A nanobody against a carboxymuconolactone decarboxylase-like protein

Methionine was the most distinctive residue of the site, recurring along its helices among other nonpolar groups and several charged ones. The target was a bacterial carboxymuconolactone decarboxylase-like domain-containing protein, and the binder was a nanobody, numbered here sequentially along its chain. All structures and binding outcomes were computed, not measured.

Target: MSENYDFKNLEPDGMTFMLTHRKEVMVSYMKMVGSLGEHLDEKTKQLIMLALQMTSPSPQAIKVIVPKALRAGATRDEILDAMILTVPSVGISTVLRILPDVLTALAEFAGDGG

Starting nanobody: EVQLVESGGGLVQAGGFLRLSCELRGSTFSTDLIAWFRQAPGKEREFVAGMVGFTLYAEFVKGRFTISRDNAKSTVYLQMSSLKPEDTAIYFCARQEGPIGYNDPGSYDYWGRGTQVTVSS

Predicted structure:
């Protein structure tokens, strides 16, 4: 059956729309993501995901990935190296543009943990 | 900013039931994933059930547990039935912003102190 909603009154937030009106898509997506990386530890997975962000950098994704990597035991230098390792592929200009977001995330998480 | 307070744990015989409560205090959003994890002695925390506009369950639940939410009370519940001795654990309520990484404890930034569930044979 079709959903009953009014576009004029929808929240502009995309996550809210998907969780409310495309629940089956979101359930499938979350289950798929949750099953990834069975043979990798969490630190390794998060460093790989950080490196992949350098191909299409997103400040919001960095804000999520960096704290997860730190909680999984990655050091600040390991996180920086995962990003910098991508320079031959994505170019130093790309890394320099996103580096402030990574440094900000490191500072916010490590505020007193350093 | 967010505080999670669990209650409702206790000792119960196999085949019994319990209802756990998690009171959410502070600023929460409709896109927050609220989840229950459990941890048995010597084991890692594992996902049990989660809620963000819909429900998710670990495979071991097999229809025995139901997660629900009462927005008026800012409380999330875990109704547990057909309890088994292997369900014995400390049960934690947790919250993350957004639903990604639902079964990964590292994705959650706020945790309750936990409530003990003990299932005797």
């Amino acid at each position: 059956m079709s959903e009953n909603y009014d576009f004029k009154n929808l929240e502009p937030d995309g996550m809210t729309f998907m969780l409310t009106h495309r629940k089956e898509v979101m359930v499938s997506y979350m289950k798929m993501v949750g099953s990834l990386g069975e043979h990798l530890d969490e630190k390794t997975k998060q460093l790989i995901m950080l490196a992949l962000q350098m191909t299409s950098p997103s400040p919001q994704a960095i804000k999520v990935i960096v704290p997860k990597a730190l909680r999984a035991g990655a050091t600040r230098d390991e996180i920086l190296d995962a990003m910098i390792l991508t320079v031959p592929s994505v170019g130093i200009s790309t890394v320099l543009r996103i580096l402030p977001d990574v440094l900000t995330a490191l500072a916010e998480f490590a505020g007193d943990g350093g | 900013e967010v505080q999670l307070v669990e209650s409702g744990g206790g000792l119960v015989q196999a085949g019994g039931f319990l209802r756990l409560s998690c009171e959410l205090r502070g600023s929460t959003f409709s896109t927050d994933l609220i989840a229950w994890f459990r941890q048995a002695p010597g084991k890692e925390r594992e996902f049990v059930a989660g809620m963000v506009g819909f429900t998710l369950y670990a495979e071991f639940v097999k229809g025995r547990f139901t997660i629900s939410r009462d927005n008026a009370k800012s409380t999330v519940y875990l109704q547990m039935s057909s309890l088994k001795p292997e369900d014995t654990a400390i049960y934690f309520c947790a919250r993350q912003e957004g639903p990604i990484g639902y079964n990964d404890p590292g994705s959650y930034d706020y945790w309750g102190r936990g409530t003990q569930v003990t299932v005797s044979s």

Each candidate was built on, and compared with, the best design so far, called the template. The first template had no reliably modelled position on the target.

1. Versus the template, the L56I/N103L/D104W variant was predicted to be the weaker binder. It branched a CDR2 side chain differently and made two polar CDR3 positions hydrophobic. Neither design docked convincingly, so contacts offered no explanation.

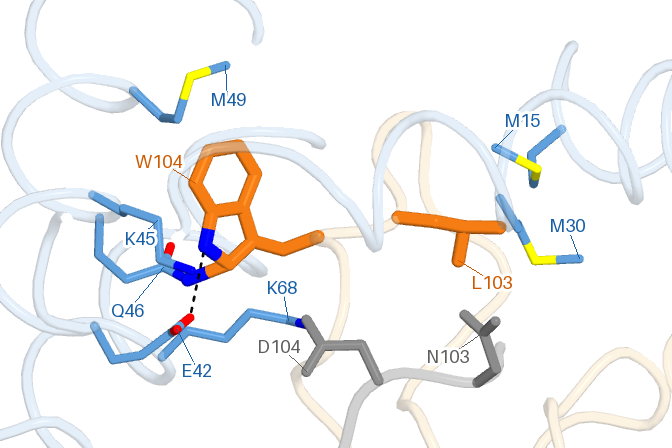
Binder edits D104W/N103L near target Met30, Glu42 and Lys68, with the old binder overlaid on the new pose, old side chains gray, new ones orange and target residues blue. Throughout, dashed lines are the polar contacts of just the one model drawn; the discussion ignores those that don't recur across predictions.

2. For the T31S/N103D variant, predicted binding deteriorated. CDR1 lost a methyl group and CDR3 gained a negative charge, but the placement remained too uncertain to interpret.

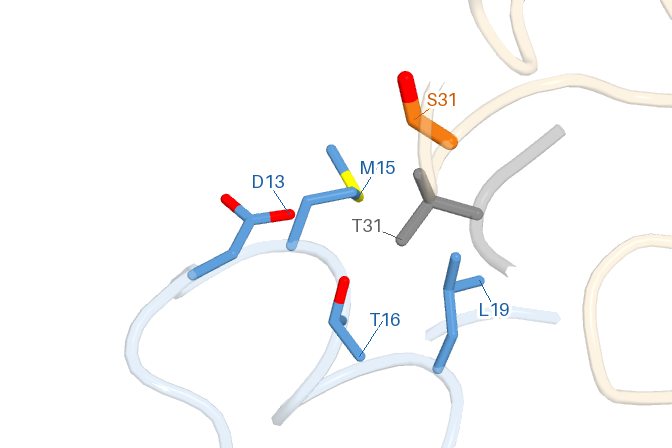
T31S near target Asp13, Met15, Thr16 and Leu19.

3. As a variant of the template, F54D/Y108R was computed to bind less well. Aromatic rings in CDR2 and CDR3 gave way to charged groups, again without a dependable pose.

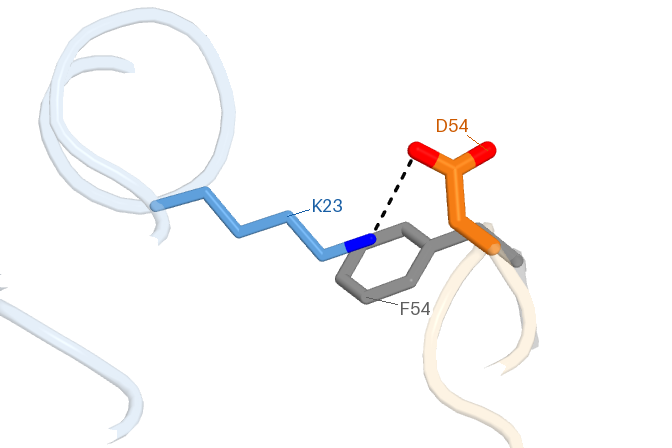
F54D near target Lys23, with the old binder overlaid on the new pose.

4. After F54Y/L56I/Y102Q, the binder was expected to hold more loosely. Two conservative CDR2 edits accompanied the loss of a CDR3 ring. The complex stayed ill-defined, and the original template was kept.

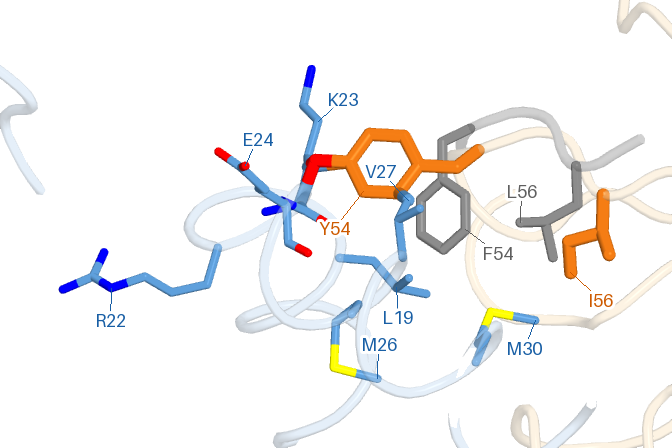
F54Y/L56I near target Leu19, Lys23, Val27 and Met30.

5. G98Y/G106V appeared beneficial to predicted binding, and a credible pose emerged. In CDR3, Tyr98 lay against target Met15. Binder Val106 nestled among target Glu42, Arg71 and Ala72, with a backbone hydrogen bond to Arg71. Replacing two glycines plausibly added packing surface and restrained the loop, though their shares could not be separated. This became the template.

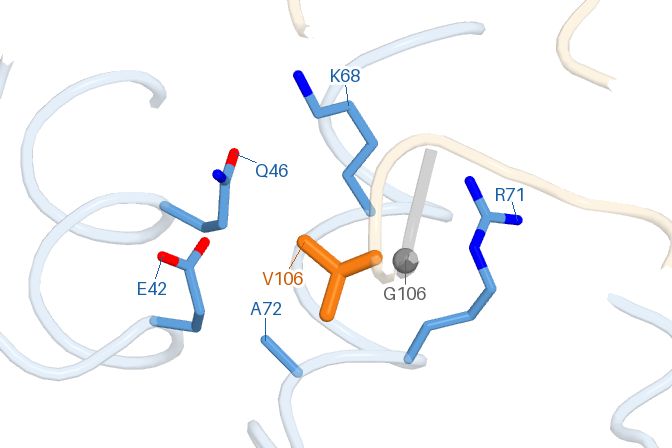
G106V near target Glu42, Gln46, Arg71 and Ala72.

6. Versus the template, the T28I/E97P/D104S variant was modelled as the stronger binder. In CDR3, Asp104 had stood close to the like charge of target Glu42, whereas Ser104 hydrogen-bonded to it. Relief of that repulsion was a likely contribution, although binder Ser107 lost a hydrogen bond to target Lys68. Binder positions 28 and 97 made no lasting contact before or after. All three edits were carried forward.

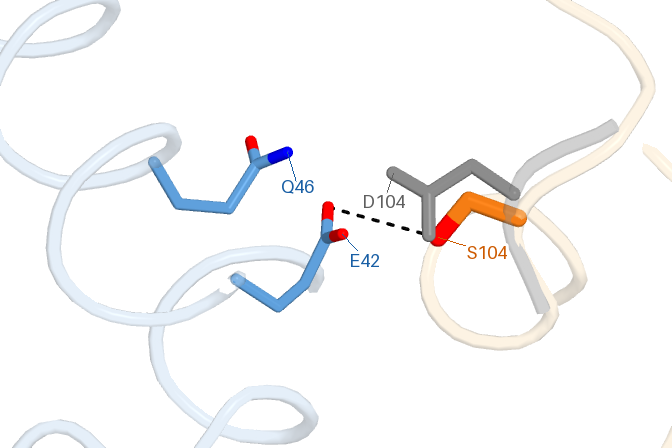
D104S near target Glu42 and Gln46.

7. For the L56V/S107T variant, predicted binding deteriorated sharply. Binder Leu56 had rested against target Lys31, a contact the shorter valine did not keep. Binder Gly53 and Phe54 also lost their hold on target Lys23. In CDR3, Thr107 leaned on target Lys68, which serine had only grazed, but this apparently could not offset the loosening of CDR2.

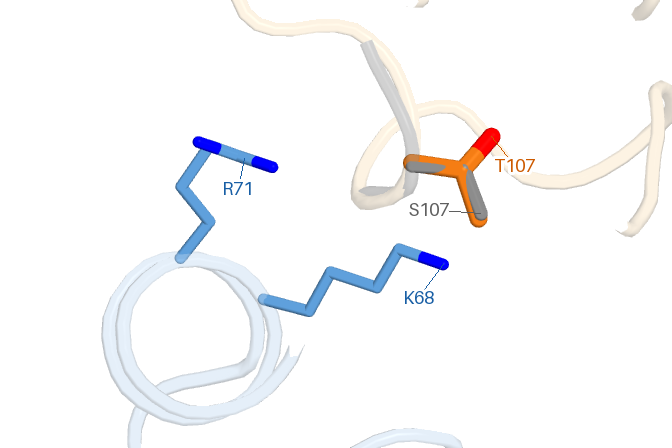
S107T near target Lys68 and Arg71.

8. As a variant of the template, T31N/I100Y was computed to be about equally effective. In CDR1, Thr31 had fitted against target Met15, Thr16 and Leu19, while Asn31 instead hydrogen-bonded to Asp13 and Thr16. In CDR3, Tyr100 retained isoleucine's contact with target Tyr29 and exchanged Val33 for Met15. The trades seemed to balance, and the template stayed.

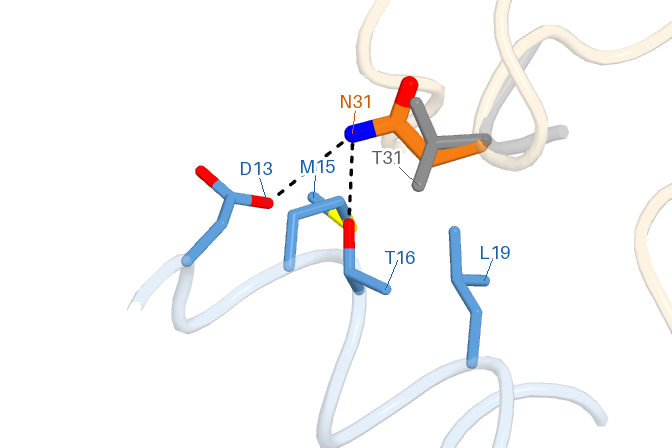
T31N near target Asp13, Met15, Thr16 and Leu19.

9. After L33A/G53P/Y102W, the binder was expected to hold far more loosely. In CDR1, Ala33 gave up leucine's marginal contact with target Met30. Binder Pro53 met target Leu19 but lost glycine's backbone hydrogen bond to Lys23, and binder Val52 moved from Leu19 to Met30. Binder Trp102 kept tyrosine's contact with Met30, added a hydrogen bond to its backbone and traded Lys31 for Gly34. Proline's rigid ring may have unsettled CDR2 enough to outweigh the new contacts.

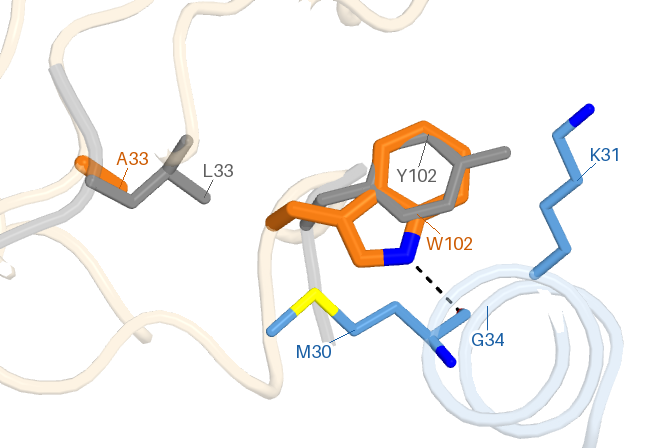
Y102W/L33A near target Met30, Lys31 and Gly34.

10. I100L/V106M/S107M appeared highly detrimental to predicted binding, and the pose became unreliable. Binder Ile100 had covered target Tyr29 and Val33, Val106 had sat among Glu42, Gln46, Arg71 and Ala72, and Ser107 had skirted Lys68 and Arg71. Two long methionines may have crowded a corner suited to compact side chains, although no edit was isolated.

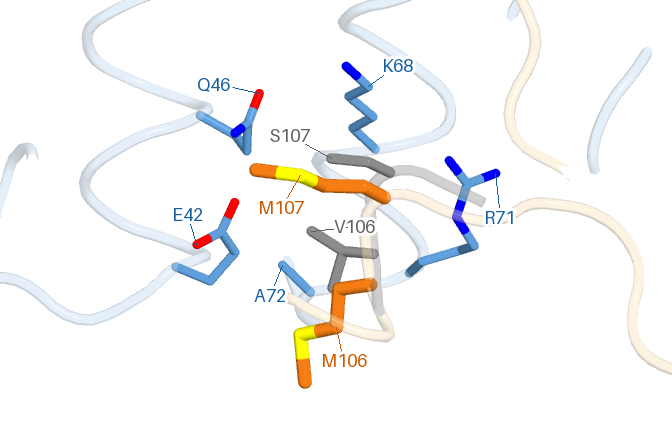
V106M/S107M near target Glu42, Gln46, Lys68, Arg71 and Ala72.

11. Versus the template, the T31V/L56A variant was predicted to be much the weaker binder, and it could not be placed with confidence. Valine kept the shape of binder Thr31 but removed its hydroxyl near target Thr16. Alanine cut away most of the side chain that had reached target Lys31. Together with candidate 7, this suggested that binder position 56 needed length.

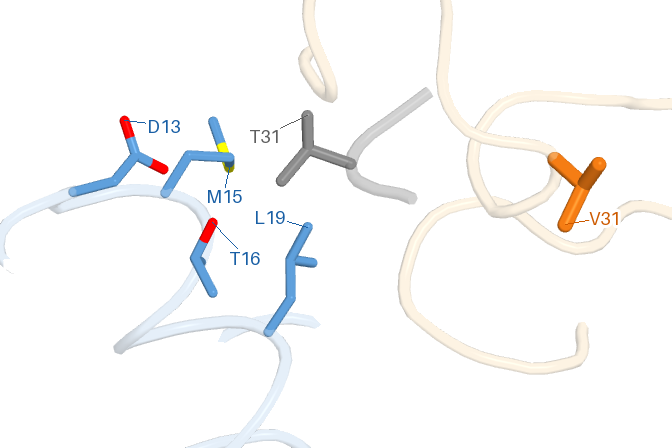
T31V, overlaid on the template's pose, near target Met15, Thr16 and Leu19.

12. For the L56F/Y98F/I100F variant, predicted binding persisted essentially unchanged. Binder Phe56 kept target Lys31 and added Met30, consistent with a need for reach. Binder position 98 switched from target Met15 to Val64, and position 100 kept Tyr29 while trading Val33 for Met15. Binder Pro99 also met Met15, but Gly53 lost its hydrogen bond to target Lys23. Rings seemed tolerated on these nonpolar surfaces, and the template was retained.

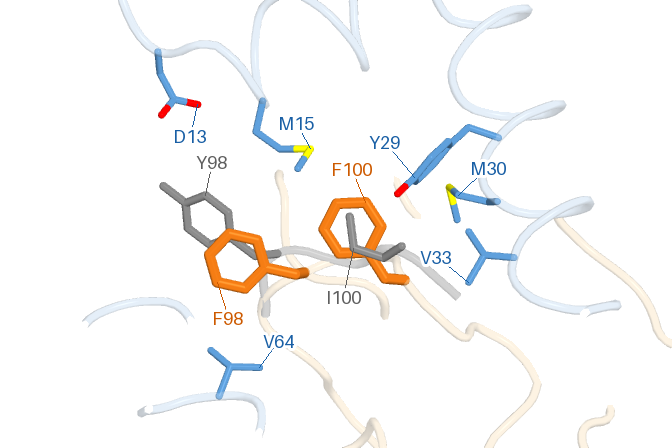
I100F/Y98F near target Met15, Tyr29, Val33 and Val64.

13. As a variant of the template, L33W/G101M/Y102D was computed to bind far less well. Binder Trp33 and Met101 rested on target Met30 and Tyr29 respectively, where their predecessors had made only glancing contacts. Binder Asp102 formed a salt bridge with target Lys68, abandoning tyrosine's place on Met30 and Lys31. Binder Thr31, Phe54 and Ile100 lost target Thr16, Lys23 and Tyr29 respectively. The new contacts probably came at the price of the wider fit.

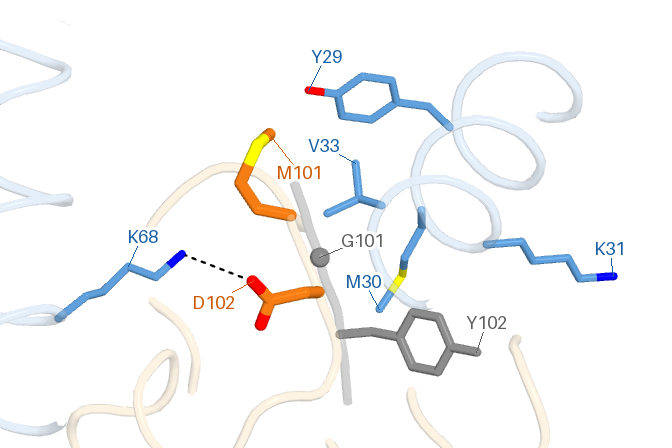
G101M/Y102D near target Tyr29, Met30, Lys31 and Lys68.

14. After Q96T/S107D, the binder was expected to hold more tightly. In CDR3, Ser107 had only brushed target Lys68 and Arg71, whereas Asp107 formed a salt bridge with Lys68. Binder Tyr98 shifted from target Met15 to Val64, and Pro99 settled against Met15 and Leu19. Binder position 96 made no stable contact either way, so charge pairing was the likelier cause, though not tested alone. This became the template.

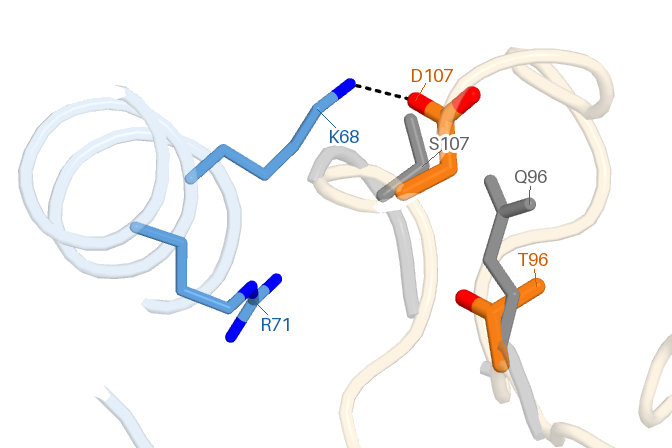
S107D/Q96T near target Lys68 and Arg71.

15. Y102M/Y108W appeared strongly detrimental to predicted binding, leaving no trustworthy pose. Binder Tyr102 had lain on target Met30, and Tyr108 had made a backbone hydrogen bond to target Arg71. A flexible methionine may have been a poor substitute for the flat ring, or the larger tryptophan may have displaced the loop.

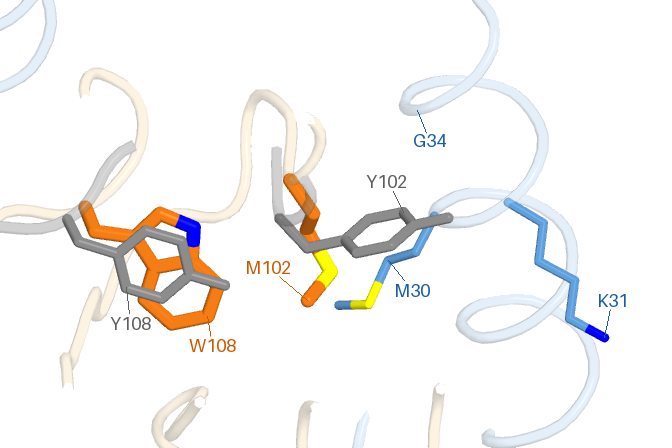
Y102M/Y108W with target Met30, Lys31 and Gly34.

16. Versus the template, the G101N/Y102K/D109G variant was modelled as a far weaker binder, of uncertain placement. Binder Gly101 and Asp109 had only skimmed target Val33 and Arg71 respectively, but Tyr102 had covered Met30. The edits removed that ring and made CDR3 more positive, plausibly a poor match for a lysine-rich site.

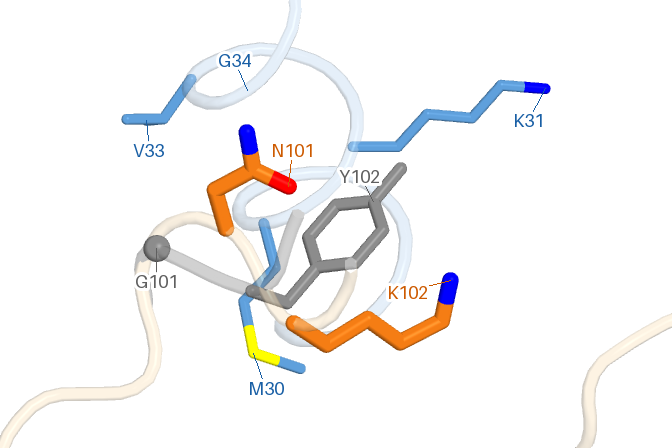
Y102K/G101N near target Met30, Lys31, Val33 and Gly34.

17. For the P99R/Y102L variant, predicted binding deteriorated steeply, and the docking was again unreliable. Binder Pro99 had fitted against target Met15 and Leu19, an unpromising setting for charged arginine, and leucine replaced the ring that had lain on Met30. Every candidate that altered Tyr102 fared worse, though always with other edits present.

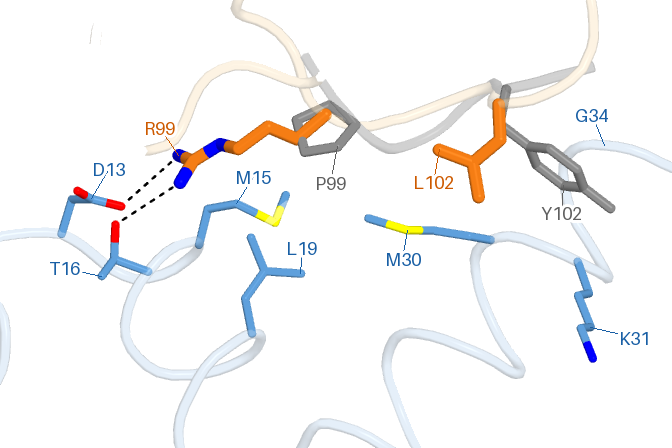
P99R/Y102L near target Met15, Leu19, Met30 and Lys31.

The best design overall was candidate 14, carrying T28I/Q96T/E97P/G98Y/D104S/G106V/S107D. It was predicted to bind far better than the starting nanobody, with moderate confidence in its interface.

Final nanobody: EVQLVESGGGLVQAGGFLRLSCELRGSIFSTDLIAWFRQAPGKEREFVAGMVGFTLYAEFVKGRFTISRDNAKSTVYLQMSSLKPEDTAIYFCARTPYPIGYNSPVDYDYWGRGTQVTVSS

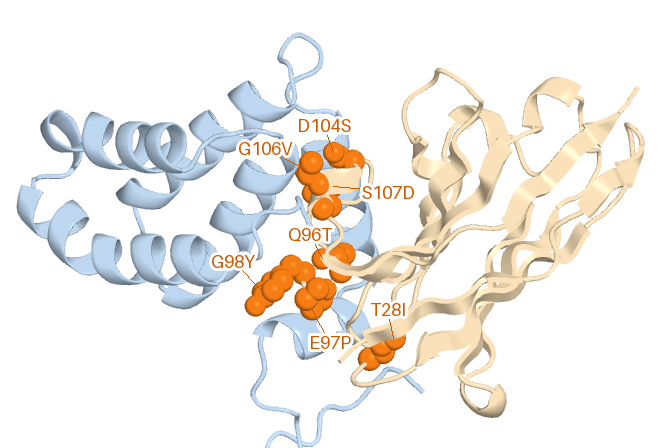
The final complex, with the target pale blue, the binder pale orange and side chains that differ from the start as orange spheres.

The predictions favored nonpolar cover for the target's methionine-rich surface. Binder Phe54 spanned target Leu19, Lys23, Met26, Val27 and Met30, with Val52 also on Leu19 and Gly53 hydrogen-bonding to Lys23. Leucine or phenylalanine suited binder position 56, beside target Met30 and Lys31, and threonine or asparagine suited position 31, beside Thr16. In CDR3, the favored arrangement was a ring at 98 against target Val64, proline at 99 against Met15 and Leu19, isoleucine or a ring at 100 against Tyr29, and tyrosine at 102 against Met30.

On the charged side of the site, the predictions favored a small neutral hydrogen-bond donor at binder position 104 facing target Glu42, a compact valine at 106, and aspartate at 107 facing Lys68. Binder Asn103 hydrogen-bonded to the backbone of target Gly34, and backbone hydrogen bonds tied Val106 and Tyr108 to target Arg71. The binder features to avoid, all inferred from combined edits, were an acid at 104, short side chains at 56, proline at 53, arginine at 99, bulk at 101, methionines at 106 and 107, and loss of Tyr102.